The target is a Costars domain-containing protein from a fungus of the order Agaricales, and the sequence used here may be just one domain of it. Its site is mostly helical, with adjoining loops, and mixes hydrophobic side chains with charged ones.

Target sequence: MRWRFEVRVRTLFLLQMSLNTAHEIEILKNAIKDNGTTGSDGKKSVAYGILFDKTANTLEALNGTLRAAKRQKKVAFDAELLMMPRDKDVQVTLLED

The starting binder is a nanobody: QVQLVESGGGLVQAGGSLRLSCAASGYTSGVDAMGWFRQAPGKEREGVAAMLSRSGSTLYADSVKGRFTISRDKGKNTVYLQMDSLKPEDTATYYCAAIYLTPSLRLSYQWGQGTQVTVSS

A model of the two together, with the target as the first chain:
């Protein structure tokens, strides 16, 4: 059975969003620590737009890394999927160093 | 918004080659993938090739696999479609597309104006 091109593109995106390693999550955590600001709760947060730009050369599948880190309770953000430019100001908070 | 300008179309004999270019300007860092689509008269627009912007991963329609190659320059602002071993059935208007993955996990597109490719037998 042959899949339509659009379905194959979407599937490739979803596969990349589901692929993660501990190494990629450490890159994400370090990017938040290096570029974020400390809130009143003592936790570092960074705007998604900044994170997107700062990880462009180090995280191939940023949304996948974010979703994995959120599932592991290591980061928090209010969205299922973050998109540029719409979500550039959405805060990504580091929960566990 | 991105703006997309295609070039490189023309008339070529079967078995020949062409290279299409798509210059992207405007807010390009938010584009999730770049793609090439084509539409022959009386037919629906069909996907040809795509490249995911962050990973560089590619995929191709089965009808062009092995003959067409999508690539980009080091600045990532120009995307190319190298078309080799062209056949008359490749005759179409070719469109560059900026592809966005929506929050509902669907695809959204911005299109260029198109460039004509005509392959004579």
């Amino acid at each position: 059975m042959r899949w339509r091109f659009e379905v194959r593109v979407r599937t490739l995106f979803l596969l990349q969003m589901s692929l993660n390693t501990a190494h990629e999550i450490e890159i994400l955590k370090n990017a938040i620590k290096d570029n974020g600001t400390t809130g009143s709760d003592g936790k570092k947060s960074v705007a998604y737009g900044i994170l997107f730009d700062k990880t462009a050369n180090t995280l191939e599948a940023l949304n996948g890394t974010l979703r994995a880190a959120k599932r592991q309770k290591k980061v928090a953000f209010d969205a299922e999927l973050l998109m540029m430019p719409r979500d550039k100001d959405v805060q990504v908070t580091l929960l566990e160093d | 918004q991105v703006q997309l300008v295609e070039s490189g179309g023309g008339l070529v004999q079967a078995g020949g080659s062409l290279r299409l270019s798509c210059a992207a300007s405007g807010y390009t860092s938010g584009v999730d993938a770049m793609g090439w689509f084509r539409q022959a008269p009386g037919k629906e627009r069909e996907g040809v090739a795509a490249m995911l912007s962050r990973s560089g991963s590619t995929l191709y329609a089965d009808s062009v696999k092995g003959r067409f190659t999508i690539s980009r320059d080091k600045g990532k602002n120009t995307v190319y479609l190298q078309m080799d071993s062209l056949k008359p059935e490749d005759t179409a208007t070719y469109y560059c597309a900026a592809i966005y993955l929506t929050p509902s996990l669907r695809l959204s597109y911005q299109w260029g104006q198109g460039t004509q490719v005509t392959v004579s037998s």

Residues are numbered sequentially along each chain, without an antibody numbering scheme. Every structure and outcome here comes from a prediction model, and nothing was measured. Each mutant is built on and compared with the incumbent, the best design so far. Initially that is the starting nanobody, which the model cannot place reliably on the target.

The first mutant, p.Leu52Phe/p.Arg54Met/p.Leu101Arg, has lower predicted affinity. It makes CDR2 more hydrophobic and adds a charge to CDR3, but neither design docks convincingly, so no contacts explain the drop.

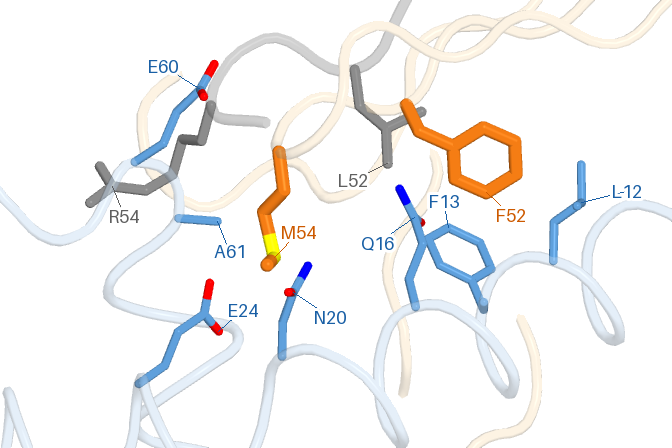
Binder mutations p.Arg54Met and p.Leu52Phe near target Leu12, Phe13, Gln16 and Glu24, with old side chains gray, new ones orange and target residues blue. Here and below, any dashes link polar atoms that lie close in one sampled model; only those that persist from model to model count as bonds in the text.

With p.Leu59Phe/p.Tyr100Phe, predicted affinity is also lower. CDR2 gains an aromatic ring and CDR3 loses a hydroxyl, while the binding mode stays uncertain.

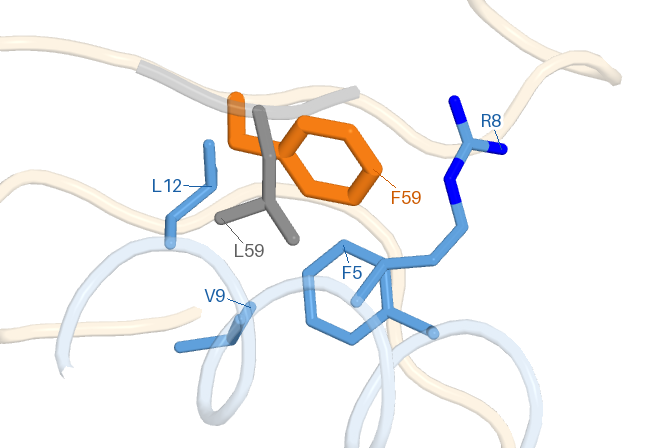
Binder p.Leu59Phe beside target Phe5, Arg8, Val9 and Leu12.

The mutant p.Leu52Trp/p.Leu59Trp/p.Thr102Ile lowers predicted affinity. Bulky tryptophans in CDR2 and an isoleucine in CDR3 add hydrophobic surface without producing a dependable pose.

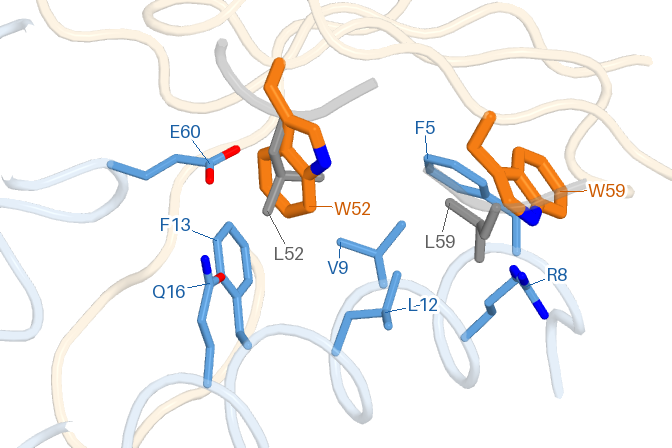
Binder p.Leu59Trp and p.Leu52Trp with target Phe5, Arg8, Leu12 and Phe13.

For p.Ala50Tyr/p.Thr58Ile, predicted affinity is about the same. Both CDR2 side chains grow, yet the placement remains unresolved and the incumbent stays.

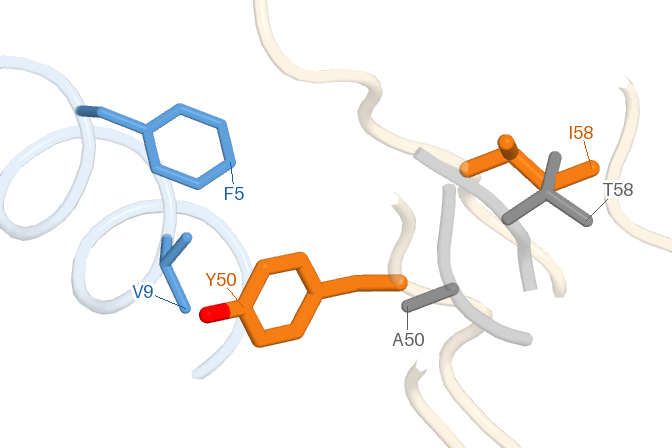
Binder p.Ala50Tyr and p.Thr58Ile near target Phe5 and Val9.

Next, p.Tyr27Phe/p.Leu107His gives lower predicted affinity. CDR1 sheds a hydroxyl and CDR3 trades a leucine for a polar ring, again with no trustworthy contacts to interpret.

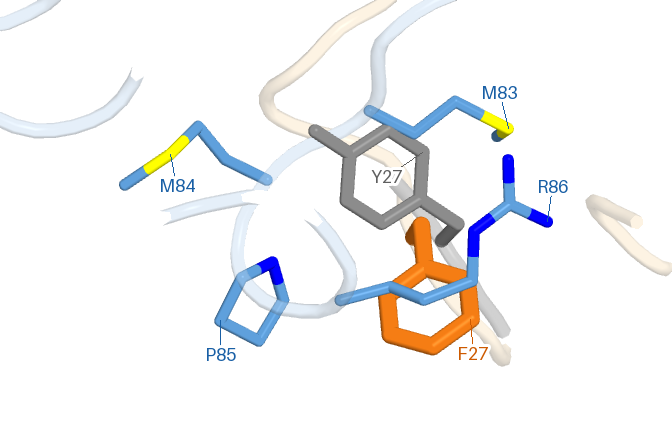
Binder p.Tyr27Phe by target Met83, Met84 and Pro85, with the old binder superposed on the new pose.

Changing all three CDRs through p.Tyr27Arg/p.Thr58Val/p.Leu101Trp lowers predicted affinity. The new charge and added bulk leave the docking unsettled.

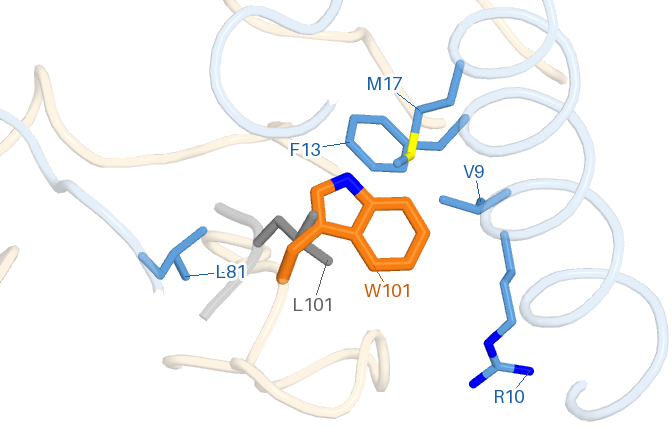
Binder p.Leu101Trp among target Arg10, Phe13, Met17 and Leu81.

With p.Pro103Asp/p.Tyr109Ser, predicted affinity comes out lower. CDR3 swaps two rings for small polar groups, and there is still no reliable interface to supply a reason.

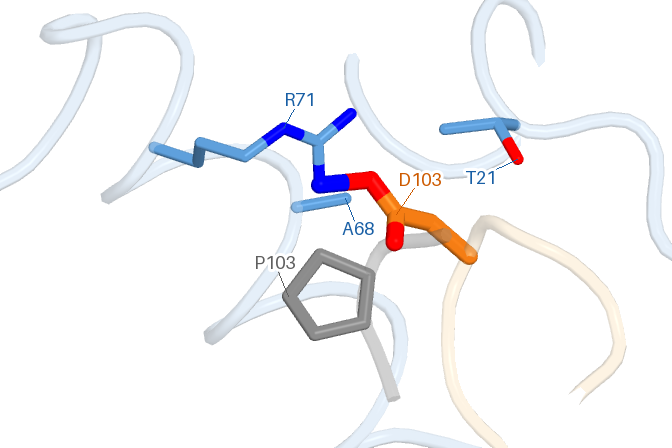
Binder p.Pro103Asp near target Thr21, Ala68 and Arg71, with the old binder superposed on the new pose.

The mutant p.Leu59Phe/p.Pro103Leu has far higher predicted affinity and becomes the incumbent. A defined interface appears, with CDR2's Phe59 resting against target Phe5, Arg8 and Leu12. In CDR3, Leu103 nestles among target Arg67, Lys70, Phe77 and Glu80, and its backbone hydrogen-bonds with that of Glu80.

Leucine plausibly suits this spot because it can cover the aromatic ring and the hydrocarbon stems of the charged residues. It also has the backbone NH that proline lacks. Phe59 brought no gain earlier alongside p.Tyr100Phe, which points toward position 103, although neither mutation is tested alone.

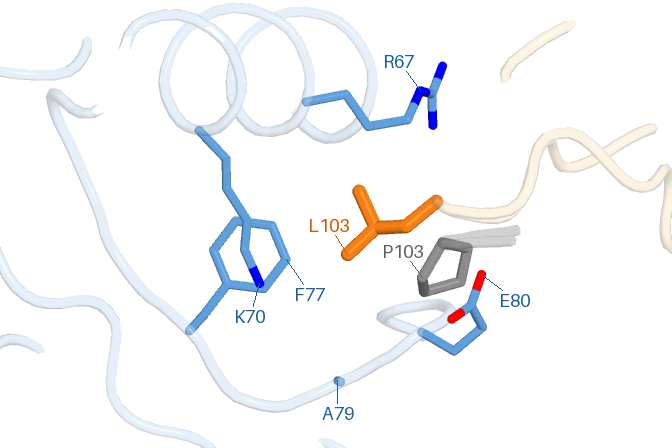
Binder p.Pro103Leu with target Arg67, Lys70, Phe77 and Glu80, the old binder superposed on the new pose.

For p.Arg54Asn/p.Leu101Gln/p.Leu103Arg, predicted affinity is far lower, and the pose is no longer credible. In the incumbent, Arg54 forms a salt bridge with target Glu24 and hydrogen-bonds to the backbone of Gln16 and Asn20. Binder Leu101 lies against target Phe13 and Arg67. Making both leucines polar probably weakens their packing, and Arg103 would bring positive charge close to target Arg67 and Lys70.

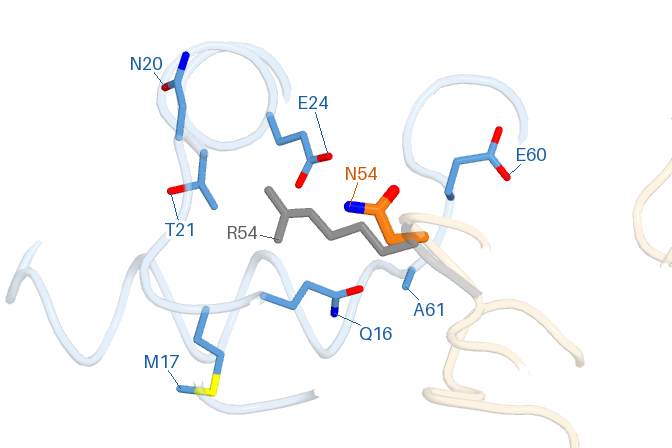
Binder p.Arg54Asn near target Gln16, Asn20 and Glu24, with the mutant superposed on the earlier design's pose.

Predicted affinity for p.Ser53Gly/p.Leu107Tyr is much lower, with no reliable docking. The incumbent's Ser53 only grazes target Glu60, whereas its Leu107 fits against Glu6, Val9, Arg10 and Phe13 on a target helix. Tyrosine may be too large there, though glycine could also loosen CDR2.

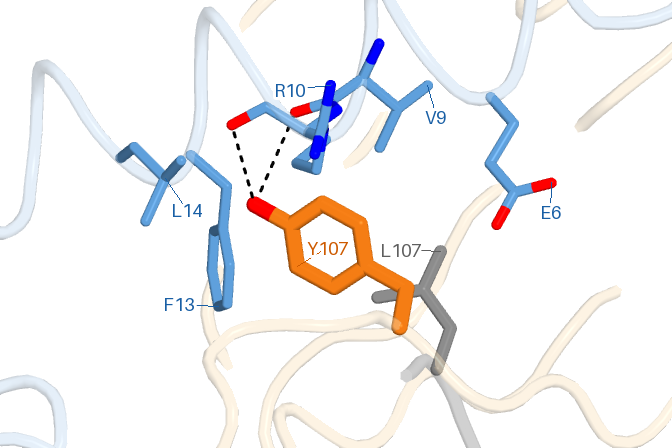
Binder p.Leu107Tyr against target Glu6, Val9, Arg10 and Phe13.

The pair p.Asp32Glu/p.Leu101Ile gives far lower predicted affinity and an uncertain placement. In the incumbent, CDR1's Asp32 touches target Phe13 and forms a salt bridge with Arg67, the same residues that binder Leu101 contacts. Glutamate keeps the charge but reaches farther, and isoleucine branches closer to the backbone. Even conservative swaps may upset such a shared patch.

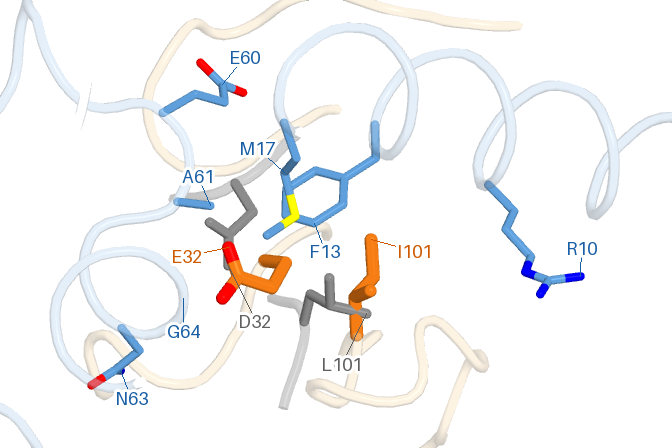
Binder p.Asp32Glu and p.Leu101Ile near target Phe13, Met17 and Asn63.

With p.Ala33Trp/p.Arg54Met/p.Leu105Tyr, predicted affinity is sharply lower, and the defined interface disappears. The incumbent's Ala33 already touches target Phe13, and its Leu105 meets target Leu14, so large rings may crowd the helix. Binder Met54 also cannot form a salt bridge with target Glu24.

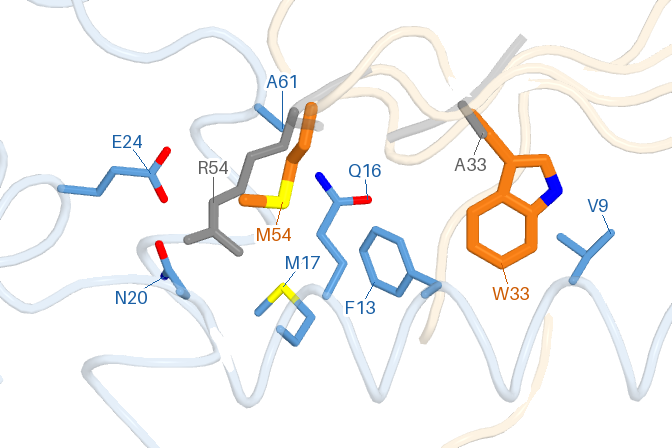
Binder p.Arg54Met and p.Ala33Trp with target Phe13, Gln16 and Glu24.

The mutant p.Arg54Leu/p.Leu103Ile leaves predicted affinity essentially unchanged and is not kept. Binder Ile103 preserves leucine's packing and its hydrogen bonds with target Glu80. Binder Leu54 gives up arginine's polar contacts and leans on target Gln16 and Ala61. Elsewhere, binder Asp62 loses its salt bridge to target Arg8, and binder Thr102 parts from target Leu81. Arg54 therefore seems dispensable, suggesting that its replacement alone does not explain the earlier collapses.

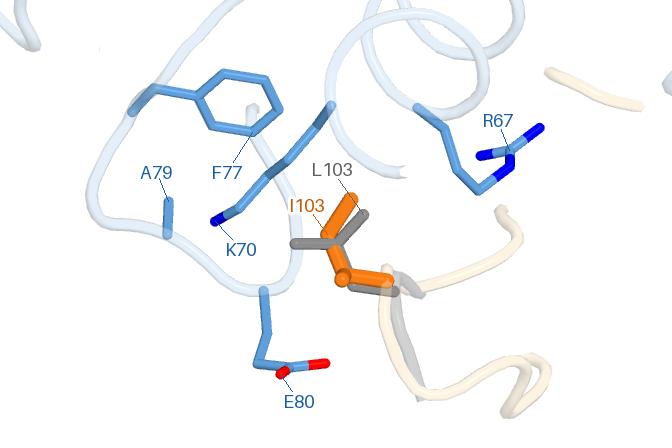
Binder p.Leu103Ile among target Arg67, Lys70, Phe77 and Glu80.

For p.Ser53Thr/p.Phe59Val/p.Leu101Ile, predicted affinity is higher, making this the incumbent. Binder Thr53 settles against target Ala61, where serine only brushed Glu60. Binder Val59 still meets target Phe5, Arg8 and Leu12, and the neighboring framework residue Tyr60 gains a backbone hydrogen bond to Arg8. The smaller valine may allow a closer approach.

Binder Ile101 keeps its backbone hydrogen bond to target Arg67 but no longer packs against it, and binder Leu107 loses touch with target Phe13. Credit cannot be divided, but isoleucine is tolerated here, casting suspicion on p.Asp32Glu in the earlier pair.

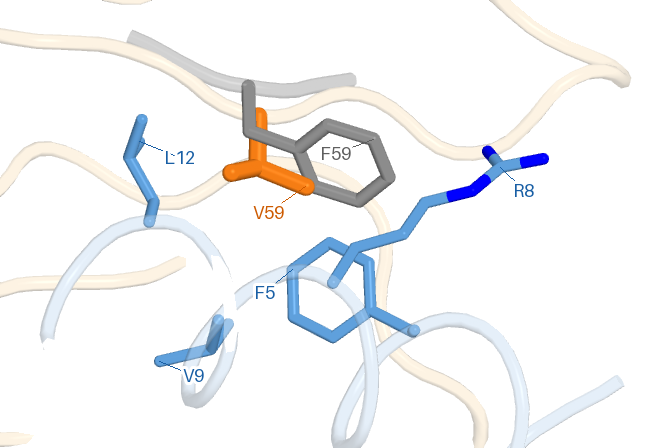
Binder p.Phe59Val beside target Phe5, Arg8, Val9 and Leu12.

With p.Ser29Asn/p.Thr58Pro, predicted affinity is about level, so the incumbent remains. CDR1's Asn29 retains serine's contact with target Phe52 and its backbone hydrogen bond with Leu62, and adds a hydrogen bond to the backbone of Ala56. Binder Pro58, like threonine, just skims target Leu12, while binder Leu105 picks up target Arg10. Extra contacts need not mean a better prediction.

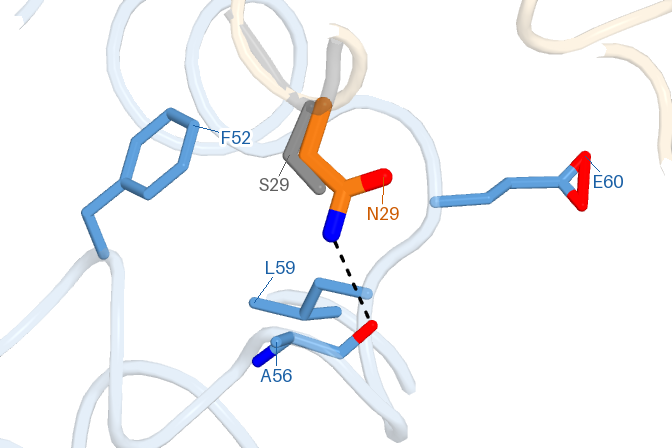
Binder p.Ser29Asn near target Phe52, Ala56, Leu59 and Glu60.

The mutant p.Tyr100Phe/p.Ile101Leu has higher predicted affinity and takes over as incumbent. Binder Phe100 lies against target Leu81 and Met83 as tyrosine did, and these nonpolar neighbors presumably have little use for a hydroxyl. Restoring Leu101 recovers packing against target Arg67, and binder Leu107 regains target Phe13. Either mutation could be responsible. Phe100 also featured in an early mutant with lower predicted affinity, so any benefit may depend on an established pose.

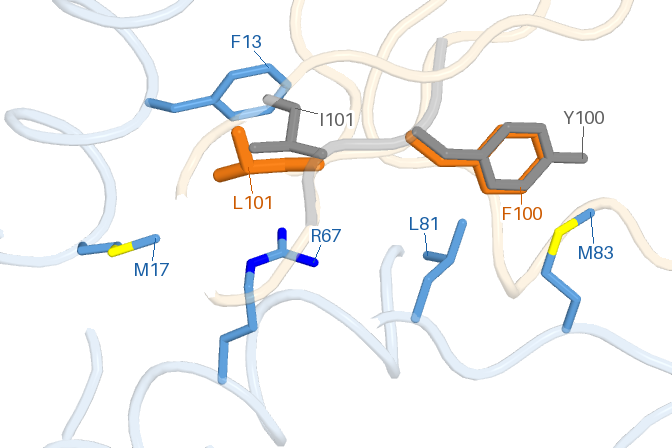
Binder p.Ile101Leu and p.Tyr100Phe with target Phe13, Arg67, Leu81 and Met83.

With p.Val59Glu/p.Ser104Ile, predicted affinity is lower. Binder Glu59 gains a salt bridge with target Arg8 but exchanges Leu12 for Val9, and the framework's Phe37 loses target Phe5. In CDR3, Ile104 keeps the backbone hydrogen bond to target Glu80 but replaces serine's side-chain bond with simple packing. The likely costs are a charge in a largely hydrophobic patch and the missing hydroxyl.

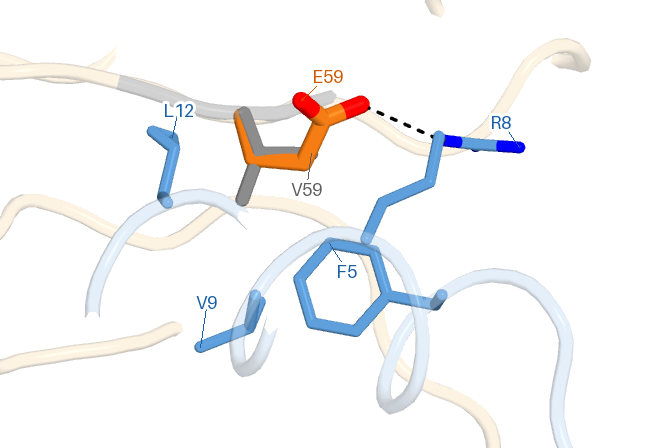
Binder p.Val59Glu beside target Phe5, Arg8, Val9 and Leu12.

The best design overall carries p.Ser53Thr/p.Leu59Val/p.Tyr100Phe/p.Pro103Leu relative to the start. Its predicted affinity is far higher, and its modelled interface is moderately confident.

Final sequence: QVQLVESGGGLVQAGGSLRLSCAASGYTSGVDAMGWFRQAPGKEREGVAAMLTRSGSTVYADSVKGRFTISRDKGKNTVYLQMDSLKPEDTATYYCAAIFLTLSLRLSYQWGQGTQVTVSS

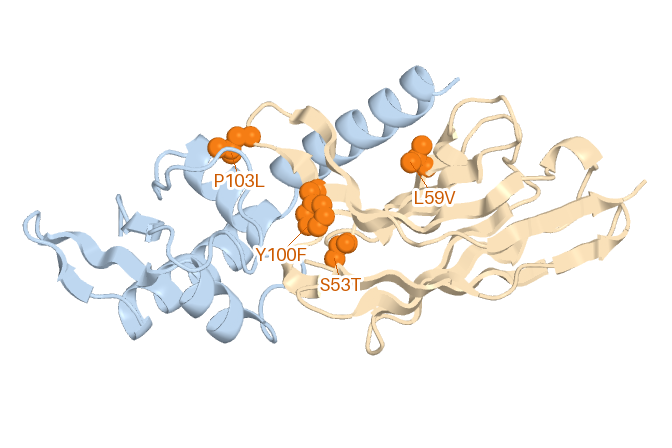
The whole final complex, with the target pale blue, the binder pale orange and side chains that differ from the start as orange spheres.

Against this target, the predictions favor moderately sized hydrophobic side chains supported by well-placed polar bonds. Binder position 103 suits leucine or isoleucine, lying by target Phe77 and pairing its backbone with Glu80, while Ser104 offers Glu80 a hydroxyl. Binder Leu101 and Leu107 cover target Phe13, and Asp32 pairs with target Arg67. Binder Phe100 meets target Leu81 and Met83, a compact Val59 meets Phe5 and Leu12, and Thr53 meets Ala61. Binder positions 29, 54 and 58 appear more forgiving.

The predictions argue against proline or charge at binder position 103, glutamate at 32 or 59, polar residues at 101, and large rings at 33, 105 or 107. These preferences are inferred from combined mutations, so each remains provisional.